Biochemist: The target is a bacterial UspA domain-containing protein, with this sequence: MRILVGVDGSDPAQRAARHAFALASRLADSVTLVHVLPPPPVLSEPAVVPNMAELERHVYESGKAILDKLAGEGRAKGVQVETQILSGPAAEVLAEAARADDVEMVTVGSRGRTLVGSILLGGTSHRLVHICKKPVLIVH

The starting binder is a nanobody: EVQLVESGGGLVQAGGSLGLSCSASGLFIDFRDMGWYRQAPGKQREFVARINGGGRAKYADTVKGRFTISRDNAKNTVYLQMNSLKPEDTAVYYCSSTDIFGREYWGQGTLVTVSS

Predicted starting complex, target first:
Amino acid sequence: MRILVGVDGSDPAQRAARHAFALASRLADSVTLVHVLPPPPVLSEPAVVPNMAELERHVYESGKAILDKLAGEGRAKGVQVETQILSGPAAEVLAEAARADDVEMVTVGSRGRTLVGSILLGGTSHRLVHICKKPVLIVH
Amino acid sequence: EVQLVESGGGLVQAGGSLGLSCSASGLFIDFRDMGWYRQAPGKQREFVARINGGGRAKYADTVKGRFTISRDNAKNTVYLQMNSLKPEDTAVYYCSSTDIFGREYWGQGTLVTVSS
């Protein structure tokens, strides 16, 4: 069985990953860390990207660095950790990944990188609670 | 410049098999959804298969169990293995993807003809 963790580099997401490592260690589960690259919100200049592949590689490598650092923490605790970078709307991508039969639950931080000082759920965690068919653990 | 180029189409008898490939250039496919669509003469383009960056595949009901999508990130290539082909599988097959800005890219298509 696997625990999925949504990771965006924020402190709540890092705490979510650490909680997932602790649970997986006790349950003998593995962890899959997922970083979702969202599409841009509004388009105003897309025709000026002459080297799309290089831009996308840079964005991928930045996300991979975040995942690899957290994965190292989990592996140091004896947890099997895999990493994935996916694209699309974060909540929908995570909910779809959670439909796999071997996924036990999804863990996310309560807020993302864009919400600071709020007691409300961030956009991804808020939407995920409404659409995910598996247990969702929200970590503060 | 982003280009998707399909290959492997041709004429095959019903019950036969055919493998399609889609080579991507100018796009980094390792983390993105790659898809196959098809358009039969006089019909709308329809979904066939999609594979995400983690290797999870989805299929149209009409092809489940007969078609397999796969990816080779090192070659920047996506494949569609088509088995137990039927005359209703006759169509132009298109590869598609999106970039990080959500812009769609389509190949020119490759014709698959299944004779009875």

Where do they meet?

Structural biologist: All the structures and outcomes here are computed, not measured. With each chain numbered sequentially, the site covers a target helix from M52 to Y60, strand residues L37, I85 and S87, a loop around P46, and E96 on another helix. The binder's CDR1 lies against the first helix and the strands, CDR3 meets that helix and the loop, and CDR2 faces E96.

Biochemist: What does F28T do in the binder's CDR1?

Structural biologist: Predicted affinity falls. F28 rests against target E56, R57 and Y60, and its backbone hydrogen-bonds to E56. The threonine mutant cannot be placed reliably, which suggests the ring helps seat the starting design.

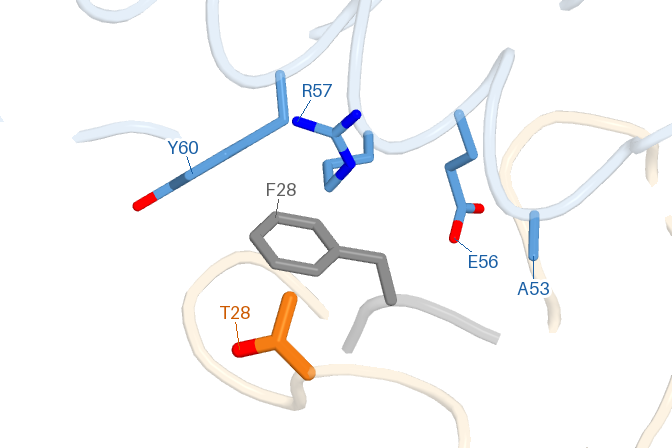
F28T, with the old side chain in gray, the new one in orange, and target A53, E56, R57 and Y60 in blue. Throughout, dashed lines are the polar contacts of just the one model drawn; the description keeps to bonds found in a majority of the models.

Biochemist: And F28M together with D99M in CDR3?

Structural biologist: That mutant is predicted to bind far worse. It replaces both the ring and an aspartate that touches target M52. No dependable complex emerges, and I cannot divide the loss between the mutations.

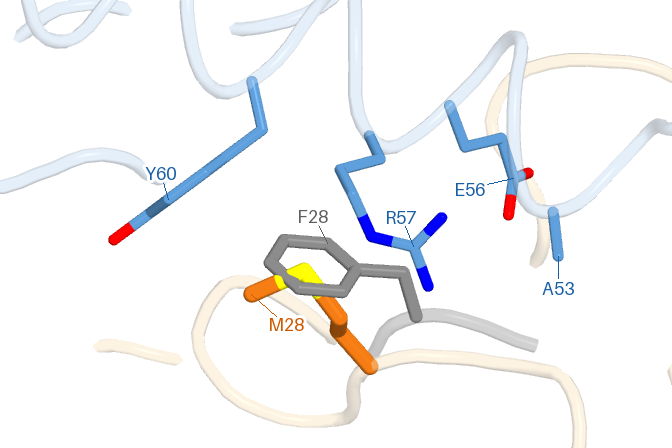
F28M beside target A53, E56, R57 and Y60.

Biochemist: What about F31H in CDR1?

Structural biologist: The predicted effect is strongly negative. F31 nestles among target L37, E56, Y60, I85 and S87, between helix and strands, whereas the mutant's placement is uncertain. Histidine is probably too polar for this largely hydrophobic pocket.

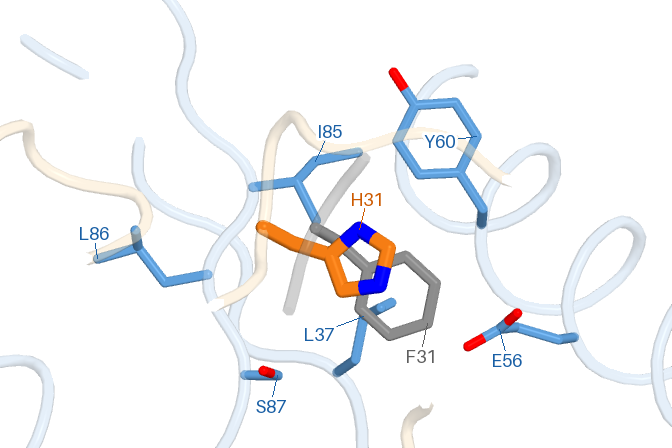
F31H among target L37, E56, Y60, I85, L86 and S87.

Biochemist: How does R56I in the binder's CDR2 fare?

Structural biologist: Predicted affinity rises, making this the current lead. The arginine forms a salt bridge with target E96 but sits near the target's positive R99. Isoleucine instead lies against E96 and A97, while binder R50 gains a bridge to E96 and binder I100 reaches target P40. The likely benefit is less repulsion with E96 still paired.

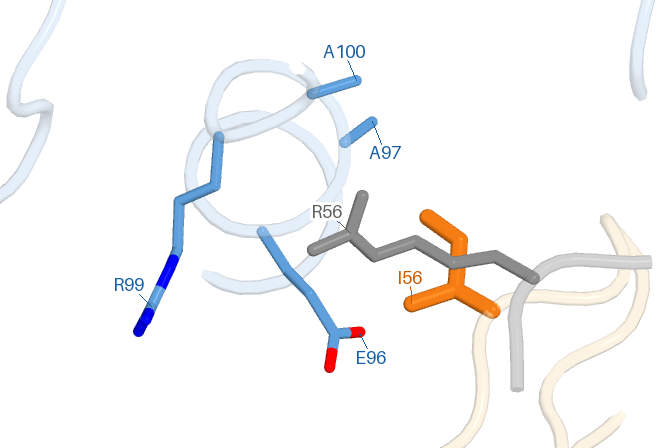
R56I near target E96, A97, R99 and A100.

Biochemist: With R56I carried forward, what do F28I and R32Y do?

Structural biologist: They are predicted to diminish binding greatly. The ring on the helix goes, as does the charge that pairs binder R32 with target E56. Either loss could explain why the mutant has no convincing binding mode.

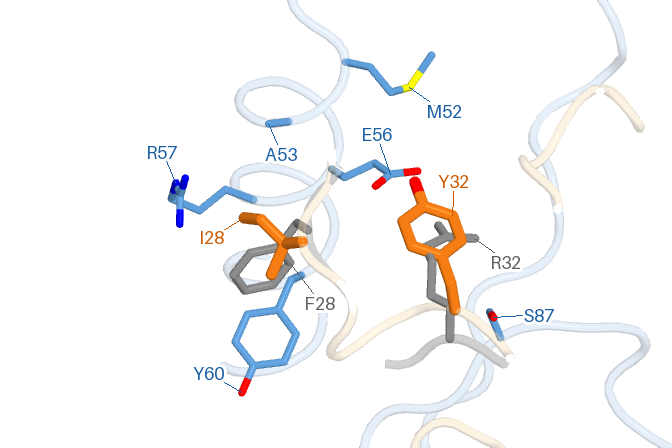
F28I and R32Y laid onto the earlier pose, with target residues including E56, R57, Y60 and S87.

Biochemist: Suppose the binder takes L27F and G53A.

Structural biologist: Predicted affinity falls steeply. Binder L27 only grazes target M52, A53 and E56, and binder G53 just brushes target L86. Such light contacts do not explain the result, and there is no trustworthy mutant structure to inspect.

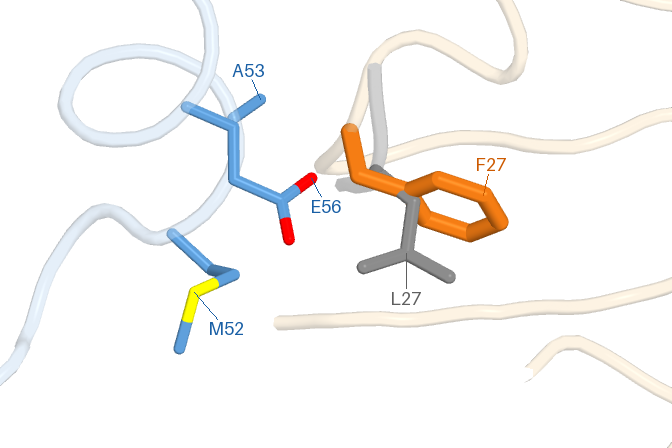
L27F overlaid on the earlier pose beside target M52, A53 and E56.

Biochemist: What about G26D in CDR1 with R103F in CDR3?

Structural biologist: Predicted affinity is about the same, so neither is kept. Binder G26 and R103 hydrogen-bond to the target backbone at A53 and P46, respectively, and neither replacement holds a consistent contact. Binder F28 also loses its contacts with target E56 and R57, but binder I100 gains packing against L37 and V59, which may compensate.

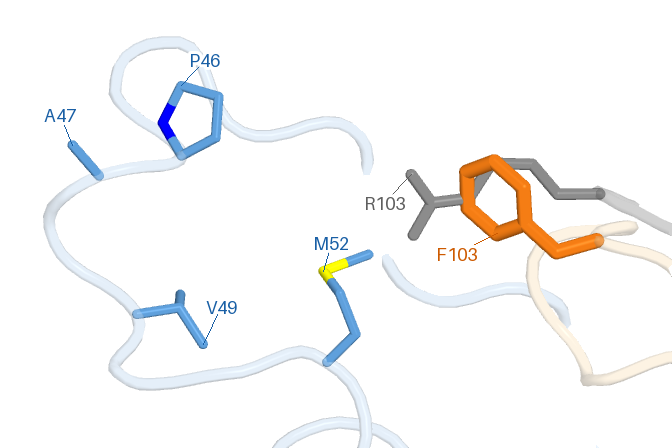
R103F with target P46, A47, V49 and M52.

Biochemist: What does R32I do alone?

Structural biologist: The mutant is predicted to bind much worse. Isoleucine cannot replace arginine's salt bridge to target E56, and the binder's position becomes uncertain. A hydrophobic side chain seems a poor partner for that carboxylate.

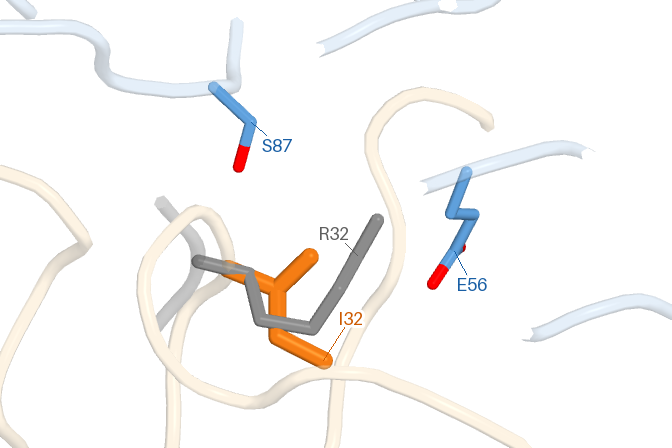
R32I superimposed on the earlier pose, with target E56 and S87.

Biochemist: And a small polar residue there, R32S?

Structural biologist: Again the predicted effect is strongly negative, with no reliable arrangement of the complex. Serine can hydrogen-bond, but it lacks the reach and charge that arginine offers target E56, so polarity alone appears insufficient.

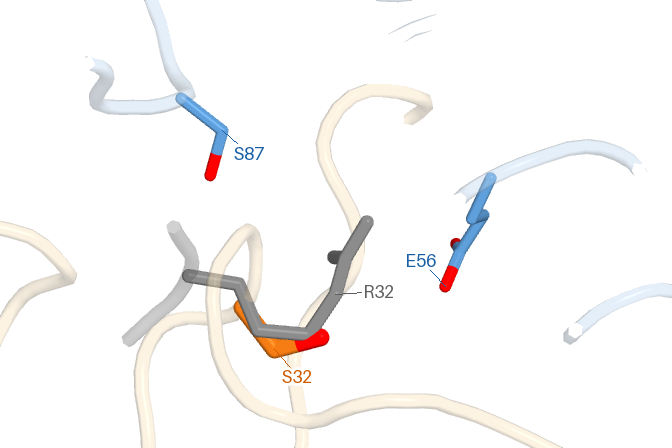
R32S laid onto the earlier pose near target E56 and S87.

Biochemist: How about L27F paired with D33E in CDR1?

Structural biologist: This pair is predicted to diminish binding sharply. Binder L27 skims the helix and D33 makes only glancing contact with target S87. The mutant has no clear placement, and the contacts leave the cause open.

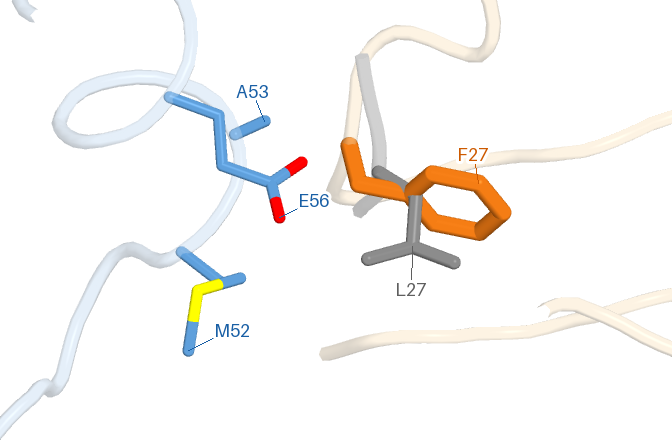
L27F set onto the earlier pose, with target M52, A53 and E56.

Biochemist: What happens with F28Y and F31N?

Structural biologist: Predicted affinity falls a long way. In the current lead, F31 fills its pocket, also touches target L86, and makes backbone hydrogen bonds with S87, while F28 lies along the helix. The mutant cannot be docked with confidence. A polar asparagine in the pocket would echo F31H, but tyrosine's added hydroxyl could contribute too.

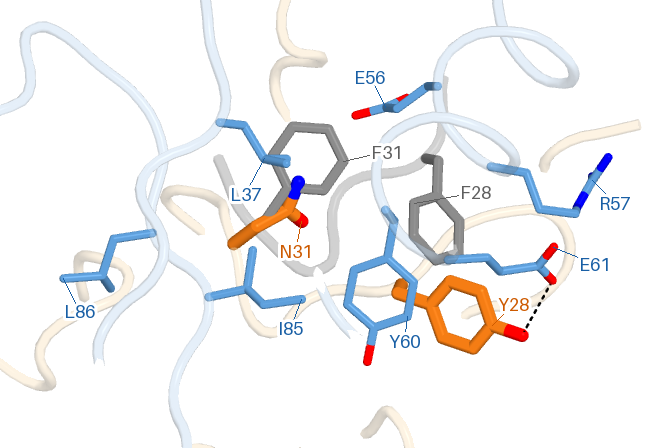
F31N and F28Y with target residues including L37, E56, R57, Y60 and I85.

Biochemist: What does F28T do now that R56I is present?

Structural biologist: The predicted effect is roughly neutral, and the current lead stays. Threonine keeps none of the ring's contacts steadily. Binder G26 loses its bond to target A53, and binder D99 leaves M52 and sits near the like-charged E56. Meanwhile, binder I100 trades target P40 for L37 and V59. That repacking may offset the losses, so the need for F28 seems to depend on the rest of the binder.

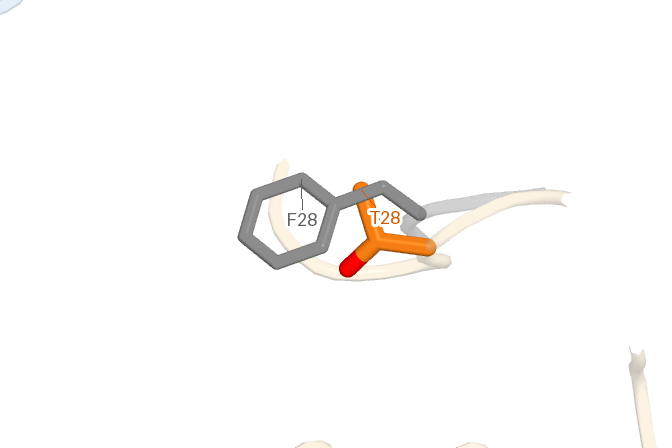
F28T with the old binder laid onto the new pose and no target residue near enough to draw.

Biochemist: And D30N with R32K, both in CDR1?

Structural biologist: Together they are predicted to boost binding greatly, and this mutant becomes the current lead. Lysine preserves the salt bridge to target E56. D30 has no stable contact, while N30 lightly touches target Y60. Binder I56 loses its packing against E96 and A97, and I100 loses P40, so the contacts hardly explain such a gain. Removing a negative charge from a loop facing E56 might help, or lysine might fit better, but neither mutation is seen alone.

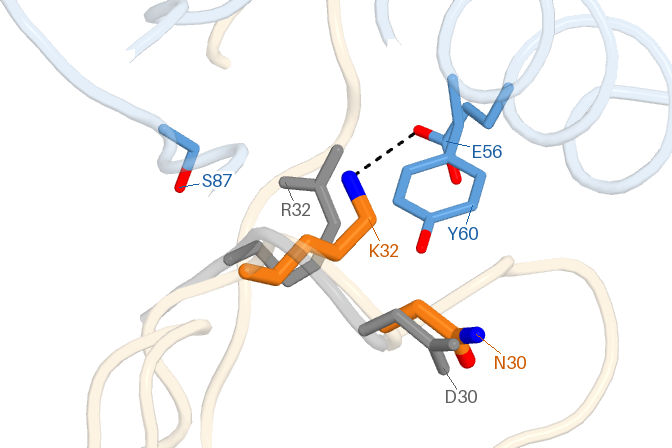
R32K and D30N with target E56, Y60 and S87.

Biochemist: On that background, what does L27H do?

Structural biologist: Predicted affinity falls sharply. Leucine still only brushes target M52, A53 and E56, yet with histidine no credible complex appears. Perhaps leucine helps shape CDR1, though the contacts do not show that.

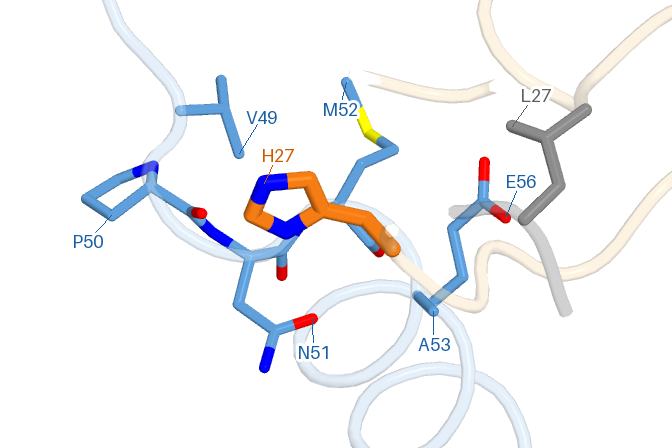
L27H overlaid on the earlier pose, with target residues including M52, A53 and E56.

Biochemist: And L27F by itself?

Structural biologist: It is predicted to bind worse, so leucine stays. Phenylalanine grazes target A53 and E56 but no longer M52, which binder V2 now contacts. As with histidine, a ring may suit this part of the loop less well than leucine's branched chain.

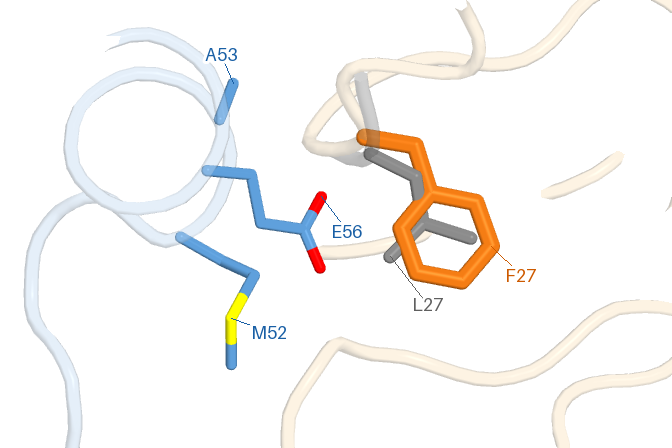
L27F next to target M52, A53 and E56.

Biochemist: Which design comes out best overall?

Structural biologist: The one carrying D30N, R32K and R56I, which has a confidently modelled interface and is predicted to bind far better than the start: EVQLVESGGGLVQAGGSLGLSCSASGLFINFKDMGWYRQAPGKQREFVARINGGGIAKYADTVKGRFTISRDNAKNTVYLQMNSLKPEDTAVYYCSSTDIFGREYWGQGTLVTVSS

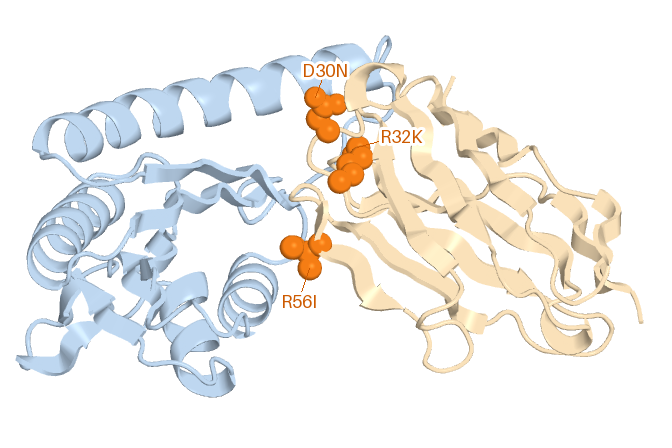
The whole final complex, with the target in pale blue, the binder in pale orange, and the side chains changed by D30N, R32K and R56I as orange spheres.

Biochemist: So what does this target want from a binder?

Structural biologist: The predictions favor hydrophobic packing around a salt bridge to target E56. Binder position 32 supplies that bridge and appears to need a long, positive side chain, with lysine alongside N30 the best combination seen. Binder F31 fills the pocket by target L37, Y60 and I85, while the backbone at positions 31 and 33 bonds to S87. Binder G26 and F28 hold the helix, though their contacts can sometimes be traded for others.

In CDR3, I100 lies against target P38, E56 and V59, and F101 covers the loop around P46 along with M52 and L55, although neither is varied here. In CDR2, the predictions favor R50 and K58 pairing with target E96, and an uncharged isoleucine at binder position 56, near target R99. They argue against polar residues at binder position 31, losing the charge at 32, and putting a ring in place of L27, however light its contacts look.